# Side-chain swaps in an antibody Fv against a Hyphomicrobiales anti-sigma factor

The target is an anti-sigma factor of the TIGR02949 family, from Hyphomicrobiales.

Target sequence: MPESKNIRCEEVVEHLLTFLDGEEVGEGRRSLIEQHLEECRSCCSRADFELALRHRVREVAAKRPTAILRNRIRQLIDQF

Starting Fv, numbered sequentially along each chain: VH: QVQLQESGPGLVKPSQTLSLTCSFSGFFNSLSGFAWGWIRQPSGKGLEWLAYIDTEGEKSYNPSLKSRLTISKDTSKNQVSLKITSVTAADTAVYFCARSYYGIIPYWGQGTLVTVSS VL: DIQMTQSTSSLSASVGDRVTITCRASQRIDGNLAWYQQKPGKAVKLLIYYADFLLSGVPSRFSGSGSGTDYTLTISSLQQEDFATYFCQQGYSLPWTFGQGTKLEIK

This is the structural model for those sequences.
């Protein structure tokens, strides 16, 4: 599957967006976030991950960007 | 790590074709939204975007130079090449290869100087 | 084409100063504005994207602001390593275009 890593990183960013829209931060969800980040580290640089996440969030949040969402995104990038 | 390395002729005579190659390393296969290409800077002057080629092979050229530019990509070698035909002294510049993401340019090469002189 | 104008070509300041560099677009660019730092003999570095997002790893003394056509880069407390030329760039529409650059000279 020669392009699966690139596709997986976009898919992982999409899954993280679903998590970011939810407001629950439980122990199981923290573990899932860590798993997603580890998958991205195998296929993306930090800058690539950051730009992909912020680009996708900008598209989604164009309707109602919030300081809370921006802060959660920054925190997620910092965890990378 | 993402690294970019330009390779070029250094010196080109007027009216000849300038050929540049950029080798990309340290990255996985491209995300949607990536483009690879070239930016140049004449001595003491500003930056000028020349051309990009995206993951699907779609090419974009600076309209002011479009008739003289050809960009191509060899994905098997992780290389992007640029040709500029009919060069003049105005084409003397430092040439940077770059990788962009939706119009943002996080990765630049060190640059290679090309001088057009008799 | 969208013209990007940096009206100040060079600027002198001392270590510790707050420095502001401005950039104006010839039309609205919806915050699709990036700032770059260029030092002689080094690769160009991205500092700020989408007008006000600081790229991870860039020192927090750098910040960006602006909307519509008017944008600024601010260095809150100038350091010796900040001697460089700074370019703005719009990523709103092709061709991507750059400001002429502002050379920051440390007194």
């Amino acid at each position: 599957m020669p392009e699966s890593k690139n596709i997986r990183c976009e898919e992982v960013v999409e899954h993280l967006l679903t998590f970011l829209d939810g407001e629950e931060v439980g122990e199981g969800r923290r573990s899932l976030i860590e798993q997603h980040l580890e998958e991205c580290r195998s296929c993306c640089s930090r800058a690539d991950f950051e730009l992909a996440l912020r680009h996708r969030v900008r598209e989604v949040a164009a309707k109602r960007p919030t300081a809370i969402l921006r802060n959660r995104i920054r925190q997620l990038i910092d965890q990378f | 790590q993402v690294q970019l390395q330009e390779s070029g002729p250094g010196l080109v005579k007027p009216s000849q074709t300038l050929s540049l190659t950029c080798s990309f390393s340290g990255f996985f296969n491209s995300l949607s939204g990536f483009a690879w290409g070239w930016i140049r800077q004449p001595s003491g002057k500003g930056l000028e975007w020349l051309a990009y080629i995206d993951t699907e092979g779609e090419k974009s050229y600076n309209p002011s130079l479009k008739s003289r530019l050809t960009i191509s990509k060899d994905t098997s070698k992780n290389q992007v090449s640029l040709k500029i035909t009919s060069v003049t002294a105005a084409d003397t510049a430092v040439y940077f290869c770059a990788r962009s993401y939706y119009g943002i340019i996080p990765y630049w090469g060190q640059g290679t100087l090309v001088t057009v002189s008799s | 084409d969208i013209q990007m104008t940096q009206s100040t070509s060079s600027l002198s300041a001392s270590v510790g100063d707050r420095v502001t560099i401005t950039c104006r677009a010839s039309q609205r660019i919806d915050g699709n504005l990036a700032w770059y730092q260029q030092k002689p003999g080094k690769a160009v570095k991205l500092l700020i994207y989408y007008a006000d997002f600081l790229l991870s790893g860039v020192p927090s003394r750098f910040s960006g602001s602006g909307s519509g056509t008017d944008y600024t880069l601010t260095i809150s407390s100038l350091q010796q390593e900040d001697f460089a030329t700074y370019f703005c760039q719009q990523g709103y529409s092709l061709p991507w275009t750059f400001g002429q650059g502002t050379k920051l000279e440390i007194k």

Every structure and binding outcome here comes from a computed prediction, and none from a measurement.

## 1. Heavy-chain Phe34 to tyrosine

With tyrosine in place of heavy-chain Phe34, in CDR-H1, predicted binding is about the same. The phenylalanine rests against target Asp48, and tyrosine keeps that contact while adding a hydrogen bond to it. Elsewhere, light-chain Phe53 loses touch with target Arg70. A new hydrogen bond need not be a net gain, since both partners give up water to form it. Phe34 stays.

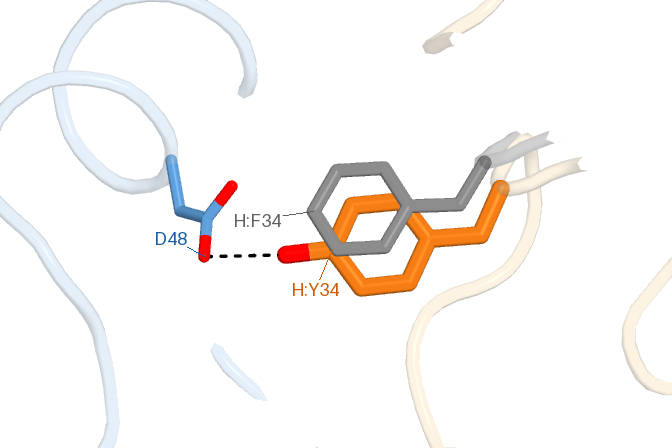
Tyrosine in place of heavy-chain Phe34 beside target Asp48, with the old side chain gray, the new one orange and the target blue. The close-ups each come from a single predicted structure, whose polar contacts are dashed; the text goes by what most predictions agree on, which may be fewer bonds.

## 2. Light-chain Asp52 to serine

Serine in place of light-chain Asp52, in CDR-L2, has a neutral predicted effect. The aspartate only grazes target Arg70, and serine finds no lasting partner. Light-chain Phe53 again loses its contact with that arginine. The acid seems to contribute little in this setting, and the parent sequence is unchanged.

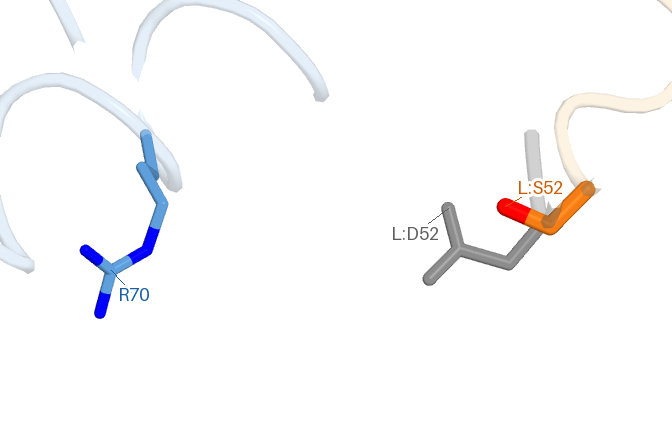
Serine in place of light-chain Asp52, with target Arg70.

## 3. Light-chain Tyr49 to tryptophan

Tryptophan in place of light-chain Tyr49, a framework residue, is expected to hurt. The tyrosine lies against target Glu50, Leu51 and Arg54 and hydrogen-bonds to both charged residues, whereas the mutant cannot be placed reliably on the target. Tryptophan is larger and lacks the hydroxyl, so it probably suits neither the space nor the polar partners. Tyr49 is kept.

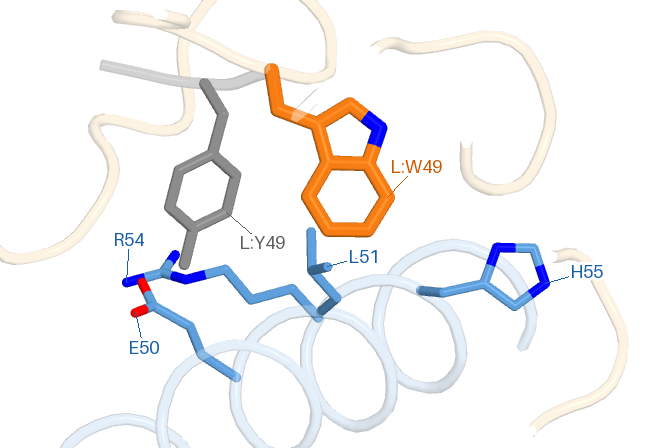
Tryptophan in place of light-chain Tyr49, with target Glu50, Leu51, Arg54 and His55.

## 4. Heavy-chain Ser32 with light-chain Asn32 and Tyr49

This mutant has tyrosine in place of heavy-chain Ser32 (CDR-H1), glutamine in place of light-chain Asn32 (CDR-L1) and tryptophan in place of light-chain Tyr49. It is predicted to bind worse. In the parent sequence, Ser32 makes a backbone hydrogen bond with target Glu10, and Asn32 just brushes target Arg58.

There is no dependable model of the new contacts. The tryptophan is unfavorable alone and could account for the result, so the other swaps cannot be judged. None is carried forward.

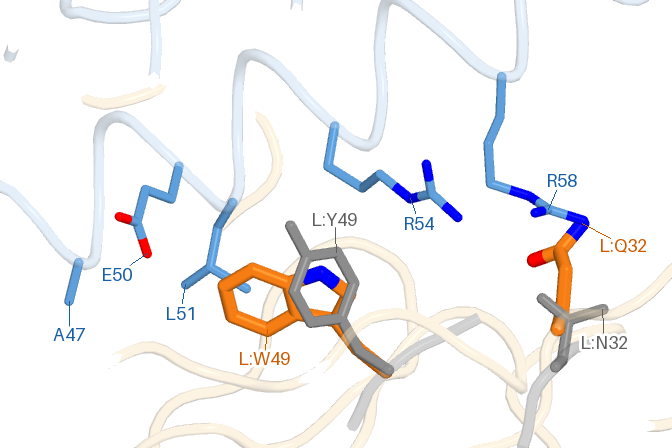
Tryptophan and glutamine in place of light-chain Tyr49 and Asn32, with target Glu50, Leu51, Arg54 and Arg58.

## 5. Heavy-chain Asn29 to glycine

Predicted binding is stronger with glycine in place of heavy-chain Asn29, in CDR-H1. The asparagine sits against target Asn6, which glycine hardly reaches, so the contacts do not explain the gain. Glycine allows unusual backbone angles and may let the loop settle more comfortably. This mutant becomes the parent sequence.

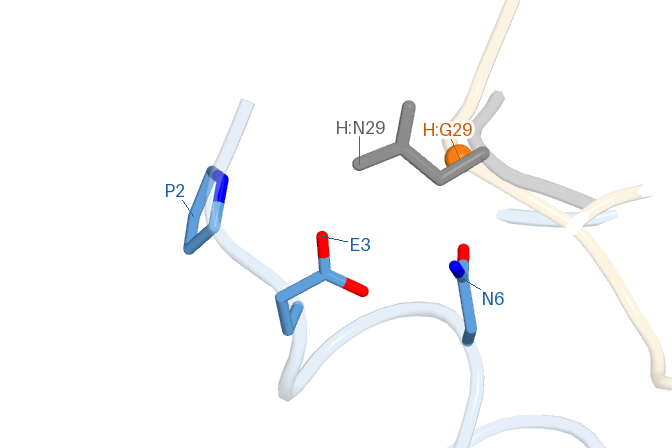
Glycine in place of heavy-chain Asn29, with target Pro2, Glu3 and Asn6.

## 6. Heavy-chain Arg99 to leucine

Leucine in place of heavy-chain Arg99, in CDR-H3, has a strongly negative predicted effect. The arginine forms a salt bridge with target Asp48, and the mutant has no convincing bound arrangement. Leucine lacks arginine's reach, charge and hydrogen-bond donors, which probably leaves the target's carboxylate poorly partnered. The swap is dropped.

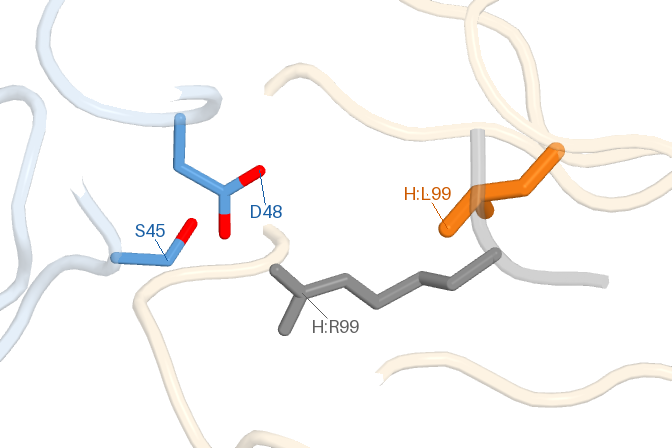
Leucine in place of heavy-chain Arg99, with target Ser45 and Asp48.

## 7. Heavy-chain Ile104 to valine

With valine in place of heavy-chain Ile104, in CDR-H3, predicted binding is weaker. Both side chains touch target Leu51, but valine is a carbon smaller and may cover it less snugly.

Other contacts shift too. Heavy-chain Ser30 loses a backbone hydrogen bond with target Asn6, heavy-chain Tyr107 parts from target Ala47, and light-chain Asn32 gains a hydrogen bond to target Arg58. The cost may therefore be spread across the interface. Ile104 remains.

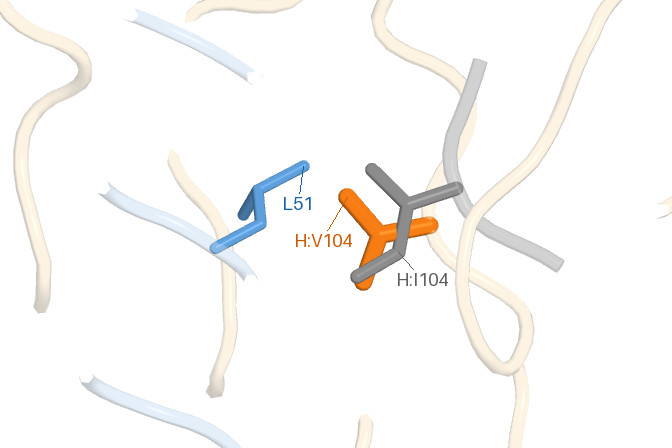
Valine in place of heavy-chain Ile104, with target Leu51.

## 8. Heavy-chain Arg99 to threonine

The mutant with threonine in place of heavy-chain Arg99 is predicted to bind worse. Its position on the target is uncertain, and a neutral side chain cannot reproduce the salt bridge to target Asp48. A short polar group appears to be no substitute for arginine, which stays.

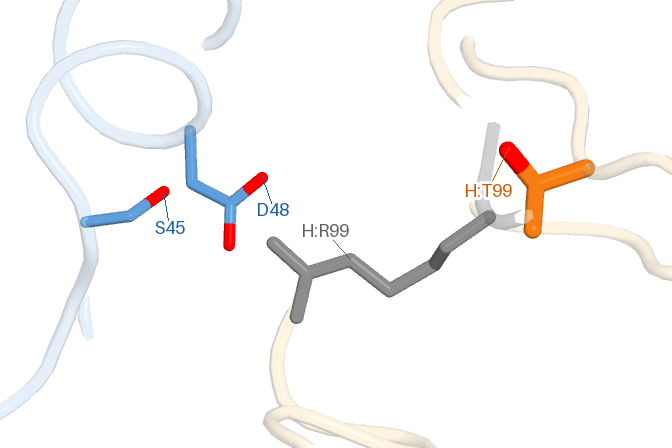
Threonine in place of heavy-chain Arg99, with target Ser45 and Asp48.

## 9. Heavy-chain Phe28 to proline

Proline in place of heavy-chain Phe28, in CDR-H1, is expected to hurt badly. The phenylalanine makes only glancing contact with target Asn6, too little to explain the loss, and the mutant yields no trustworthy complex. Removing a large ring and restricting the backbone may distort the loop that presents neighboring residues to the target. Phe28 is retained.

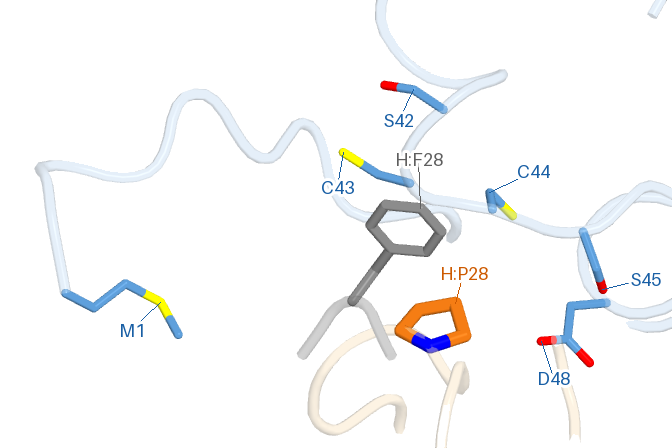
Proline in place of heavy-chain Phe28, with target Ser42, Cys43, Cys44, Ser45 and Asp48.

## 10. Heavy-chain Arg99 to lysine

For lysine in place of heavy-chain Arg99, the predicted effect is negative. Lysine preserves the salt bridge to target Asp48, and heavy-chain Tyr107 even gains packing and hydrogen bonds with that residue, so lost contacts are not the explanation.

Taken with leucine and threonine, this suggests that the site favors arginine's flat, hydrogen-bonding guanidinium group, and that charge alone is not enough. The parent sequence keeps Arg99.

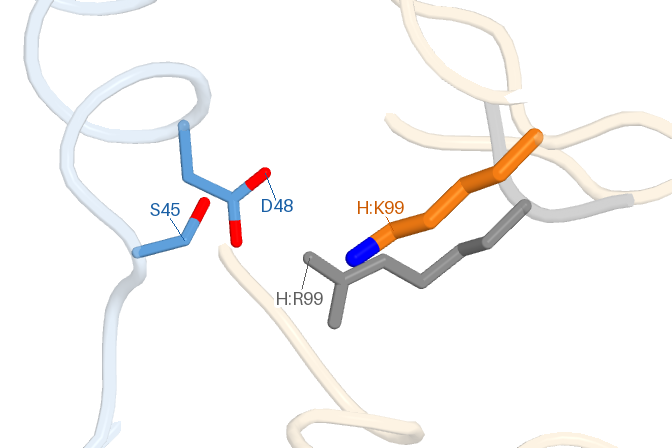
Lysine in place of heavy-chain Arg99, with target Ser45 and Asp48.

## 11. Heavy-chain Pro106 to methionine

Methionine in place of heavy-chain Pro106, in CDR-H3, leaves predicted binding essentially unchanged. Proline touches target Leu51, while methionine reaches both Leu51 and Ala47. Heavy-chain Tyr107 loses its own contact with target Ala47, so one contact may simply replace another. The swap is not adopted.

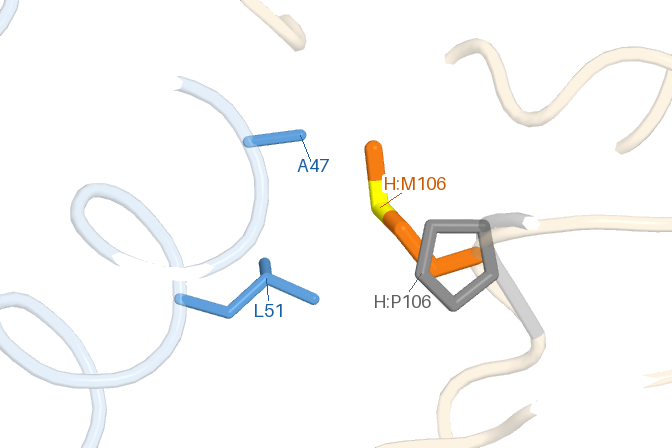
Methionine in place of heavy-chain Pro106, with target Ala47 and Leu51.

## 12. Light-chain Gly31 to aspartate

With aspartate in place of light-chain Gly31, in CDR-L1, predicted binding is much stronger. Glycine scarcely meets target Arg58, whereas aspartate forms a salt bridge with Arg64 in a target loop. Next door, light-chain Asp30 gains salt bridges to target Arg58 and Lys63 and also packs against that lysine.

This stretch of the target is rich in basic residues, and a more acidic loop plausibly complements it. Asp31 joins the parent sequence.

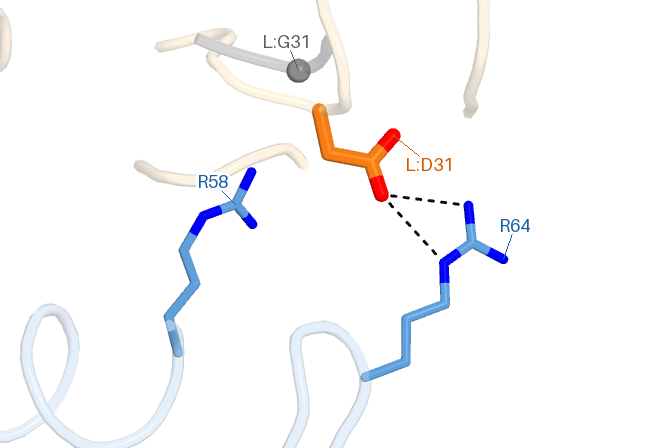
Aspartate in place of light-chain Gly31, with target Arg58 and Arg64.

## 13. Heavy-chain Gly29 and Phe34 with light-chain Phe53

Here the swaps are asparagine in place of heavy-chain Gly29, isoleucine in place of heavy-chain Phe34 and aspartate in place of light-chain Phe53 (CDR-L2). The mutant is predicted to bind better.

Light-chain Phe53 lies against target Arg54, Pro65 and Arg70. The aspartate still packs against Arg54 and forms salt bridges with both arginines. Heavy-chain Asn29 regains its contact with target Asn6, while heavy-chain Ile34 gives up the contact with target Asp48 and finds no other steady one. Elsewhere, heavy-chain Phe27 settles onto target Cys43, Cys44 and Ser45, and light-chain Asp30 loses its packing against target Lys63.

Charge pairing is an appealing explanation, but no swap can be credited individually. All three are carried forward, which undoes the earlier glycine swap.

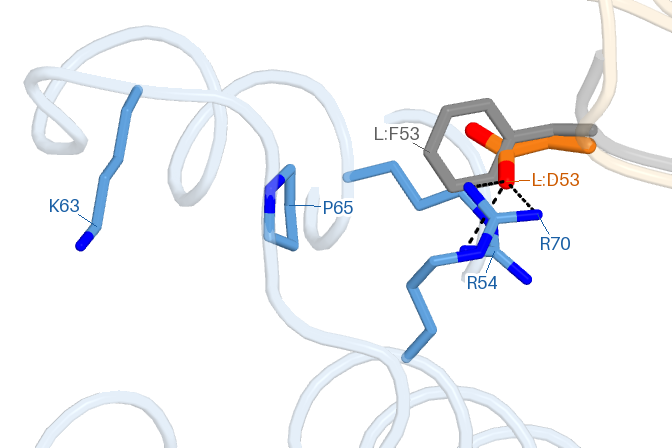
Aspartate in place of light-chain Phe53, with target Arg54, Lys63, Pro65 and Arg70.

## 14. Heavy-chain Pro106 to phenylalanine

Predicted binding is much weaker with phenylalanine in place of heavy-chain Pro106. Like methionine, it extends proline's contact with target Leu51 to Ala47. Heavy-chain Tyr107 loses a hydrogen bond to target Asp48, and light-chain Tyr50 gains one to target His55.

These changes do not readily explain so large a drop. Since flexible methionine is tolerated in an earlier parent sequence, the rigid, bulky ring may be crowding its neighbors. Pro106 stays.

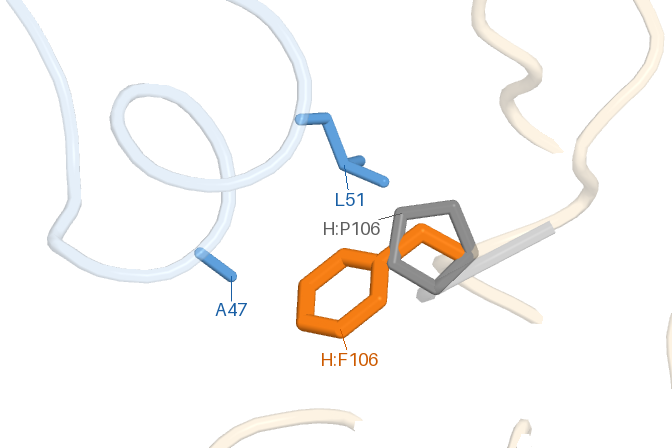
Phenylalanine in place of heavy-chain Pro106, with target Ala47 and Leu51.

## 15. Heavy-chain Phe27 to arginine

Arginine in place of heavy-chain Phe27, in CDR-H1, is expected neither to help nor to hurt. The ring covers target Cys43, Cys44 and Ser45. Arginine still lies along both cysteines and hydrogen-bonds to the backbone of target Arg41 and Cys44, apparently an even trade of packing for polar contacts. Phe27 is kept.

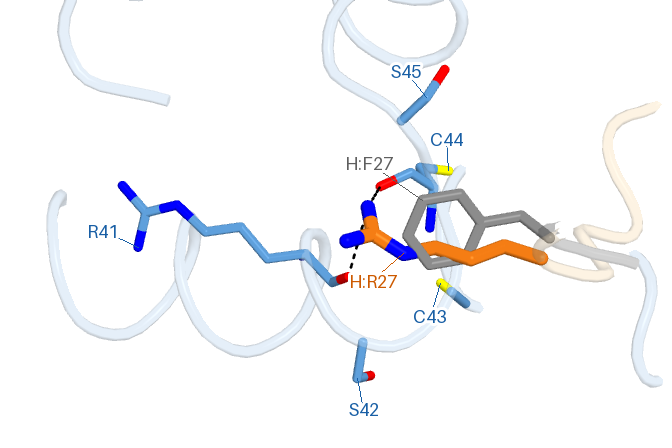
Arginine in place of heavy-chain Phe27, with target Arg41 through Ser45.

## 16. Light-chain Asn32, Tyr49 and Asp53

This mutant combines three light-chain swaps: glutamine in place of Asn32, arginine in place of Tyr49 and glutamate in place of Asp53. The predicted effect is strongly negative. In the parent sequence, Asn32 only skims target Arg58, Tyr49 engages target Glu50, Leu51 and Arg54, and Asp53 pairs with target Arg54 and Arg70.

The mutant's placement is too uncertain to show its contacts. Losing the tyrosine ring and putting a positive charge near target Arg54 is a plausible cause, though the other swaps may contribute. All are discarded.

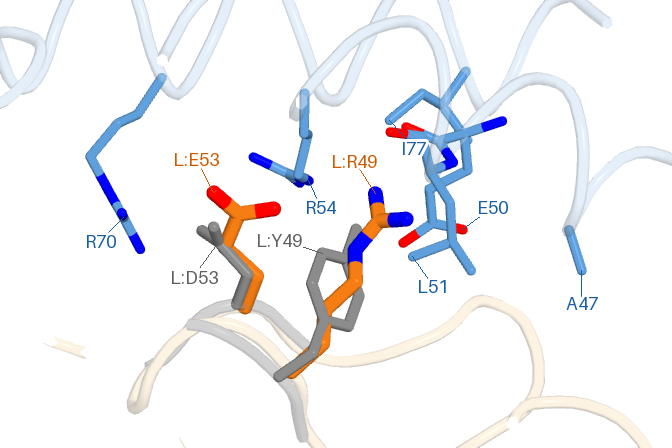
Arginine and glutamate in place of light-chain Tyr49 and Asp53, overlaid on the parent sequence's pose, with target Glu50, Leu51, Arg54 and Arg70.

## 17. Heavy-chain Ser30 to threonine

With threonine in place of heavy-chain Ser30, in CDR-H1, the mutant is predicted to bind about as well. Serine has only a marginal contact with target Asn6, while threonine leans on target Cys44. The extra methyl group seems to fit without adding much, and Ser30 remains.

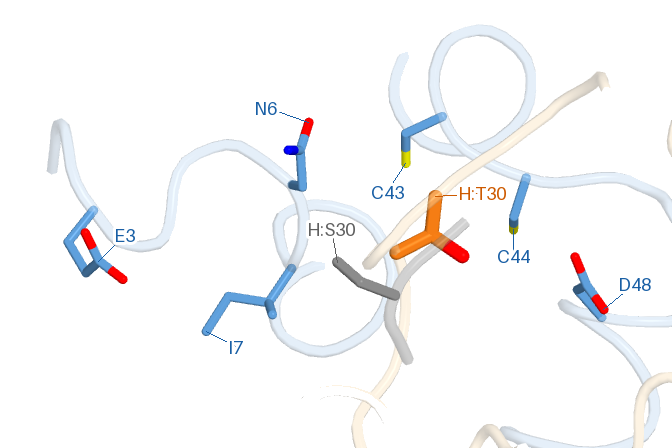
Threonine in place of heavy-chain Ser30, with target Asn6, Cys43 and Cys44 among the residues drawn.

## The resulting design and what the target favors

The best design overall is mutant 13: VH: QVQLQESGPGLVKPSQTLSLTCSFSGFFNSLSGIAWGWIRQPSGKGLEWLAYIDTEGEKSYNPSLKSRLTISKDTSKNQVSLKITSVTAADTAVYFCARSYYGIIPYWGQGTLVTVSS VL: DIQMTQSTSSLSASVGDRVTITCRASQRIDDNLAWYQQKPGKAVKLLIYYADDLLSGVPSRFSGSGSGTDYTLTISSLQQEDFATYFCQQGYSLPWTFGQGTKLEIK

It differs from the start by isoleucine in place of heavy-chain Phe34 and aspartates in place of light-chain Gly31 and Phe53. Its predicted binding is much stronger than that of the starting Fv, and its interface is modelled with moderate confidence.

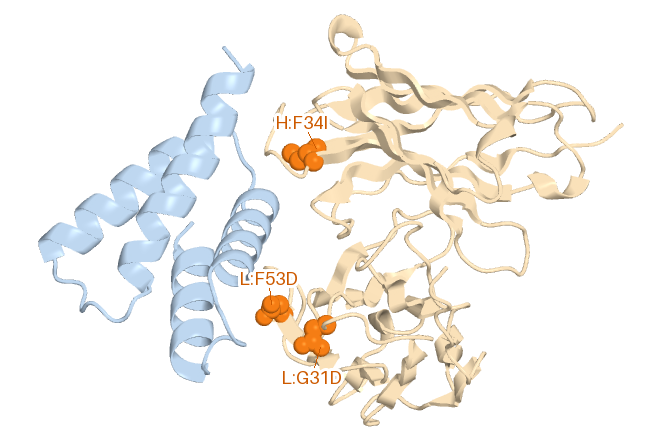
The whole final complex, with the target pale blue, the binder pale orange and the side chains that differ from the start as orange spheres.

The predictions favor acidic light-chain loops facing target Arg54, Arg58, Arg64 and Arg70. Light-chain Asp31 has the clearest support, while Asp53 is supported only as part of a combination. The pairings can shift: in the final model, light-chain Asp30 pairs with target Arg58, and light-chain Asp52, rather than Asp31, pairs with target Arg64, as well as reaching Arg70. The charge of the patch may matter more than any one salt bridge.

Along the target helix bearing Asp48, Glu50 and Leu51, the predictions favor particular shapes. These are arginine at heavy-chain 99 for the salt bridge, isoleucine at heavy-chain 104 for hydrophobic cover, and tyrosine at light-chain 49 for both packing and hydrogen bonds. Heavy-chain Tyr101, Tyr102 and Tyr107 and light-chain Tyr50 also line this helix, though no swap tests them. Heavy-chain positions 27, 30 and 34 look more permissive.

The swaps to avoid, by these predictions, are leucine, threonine or even lysine at heavy-chain 99, valine at heavy-chain 104, phenylalanine at heavy-chain 106, proline at heavy-chain 28 and tryptophan at light-chain 49.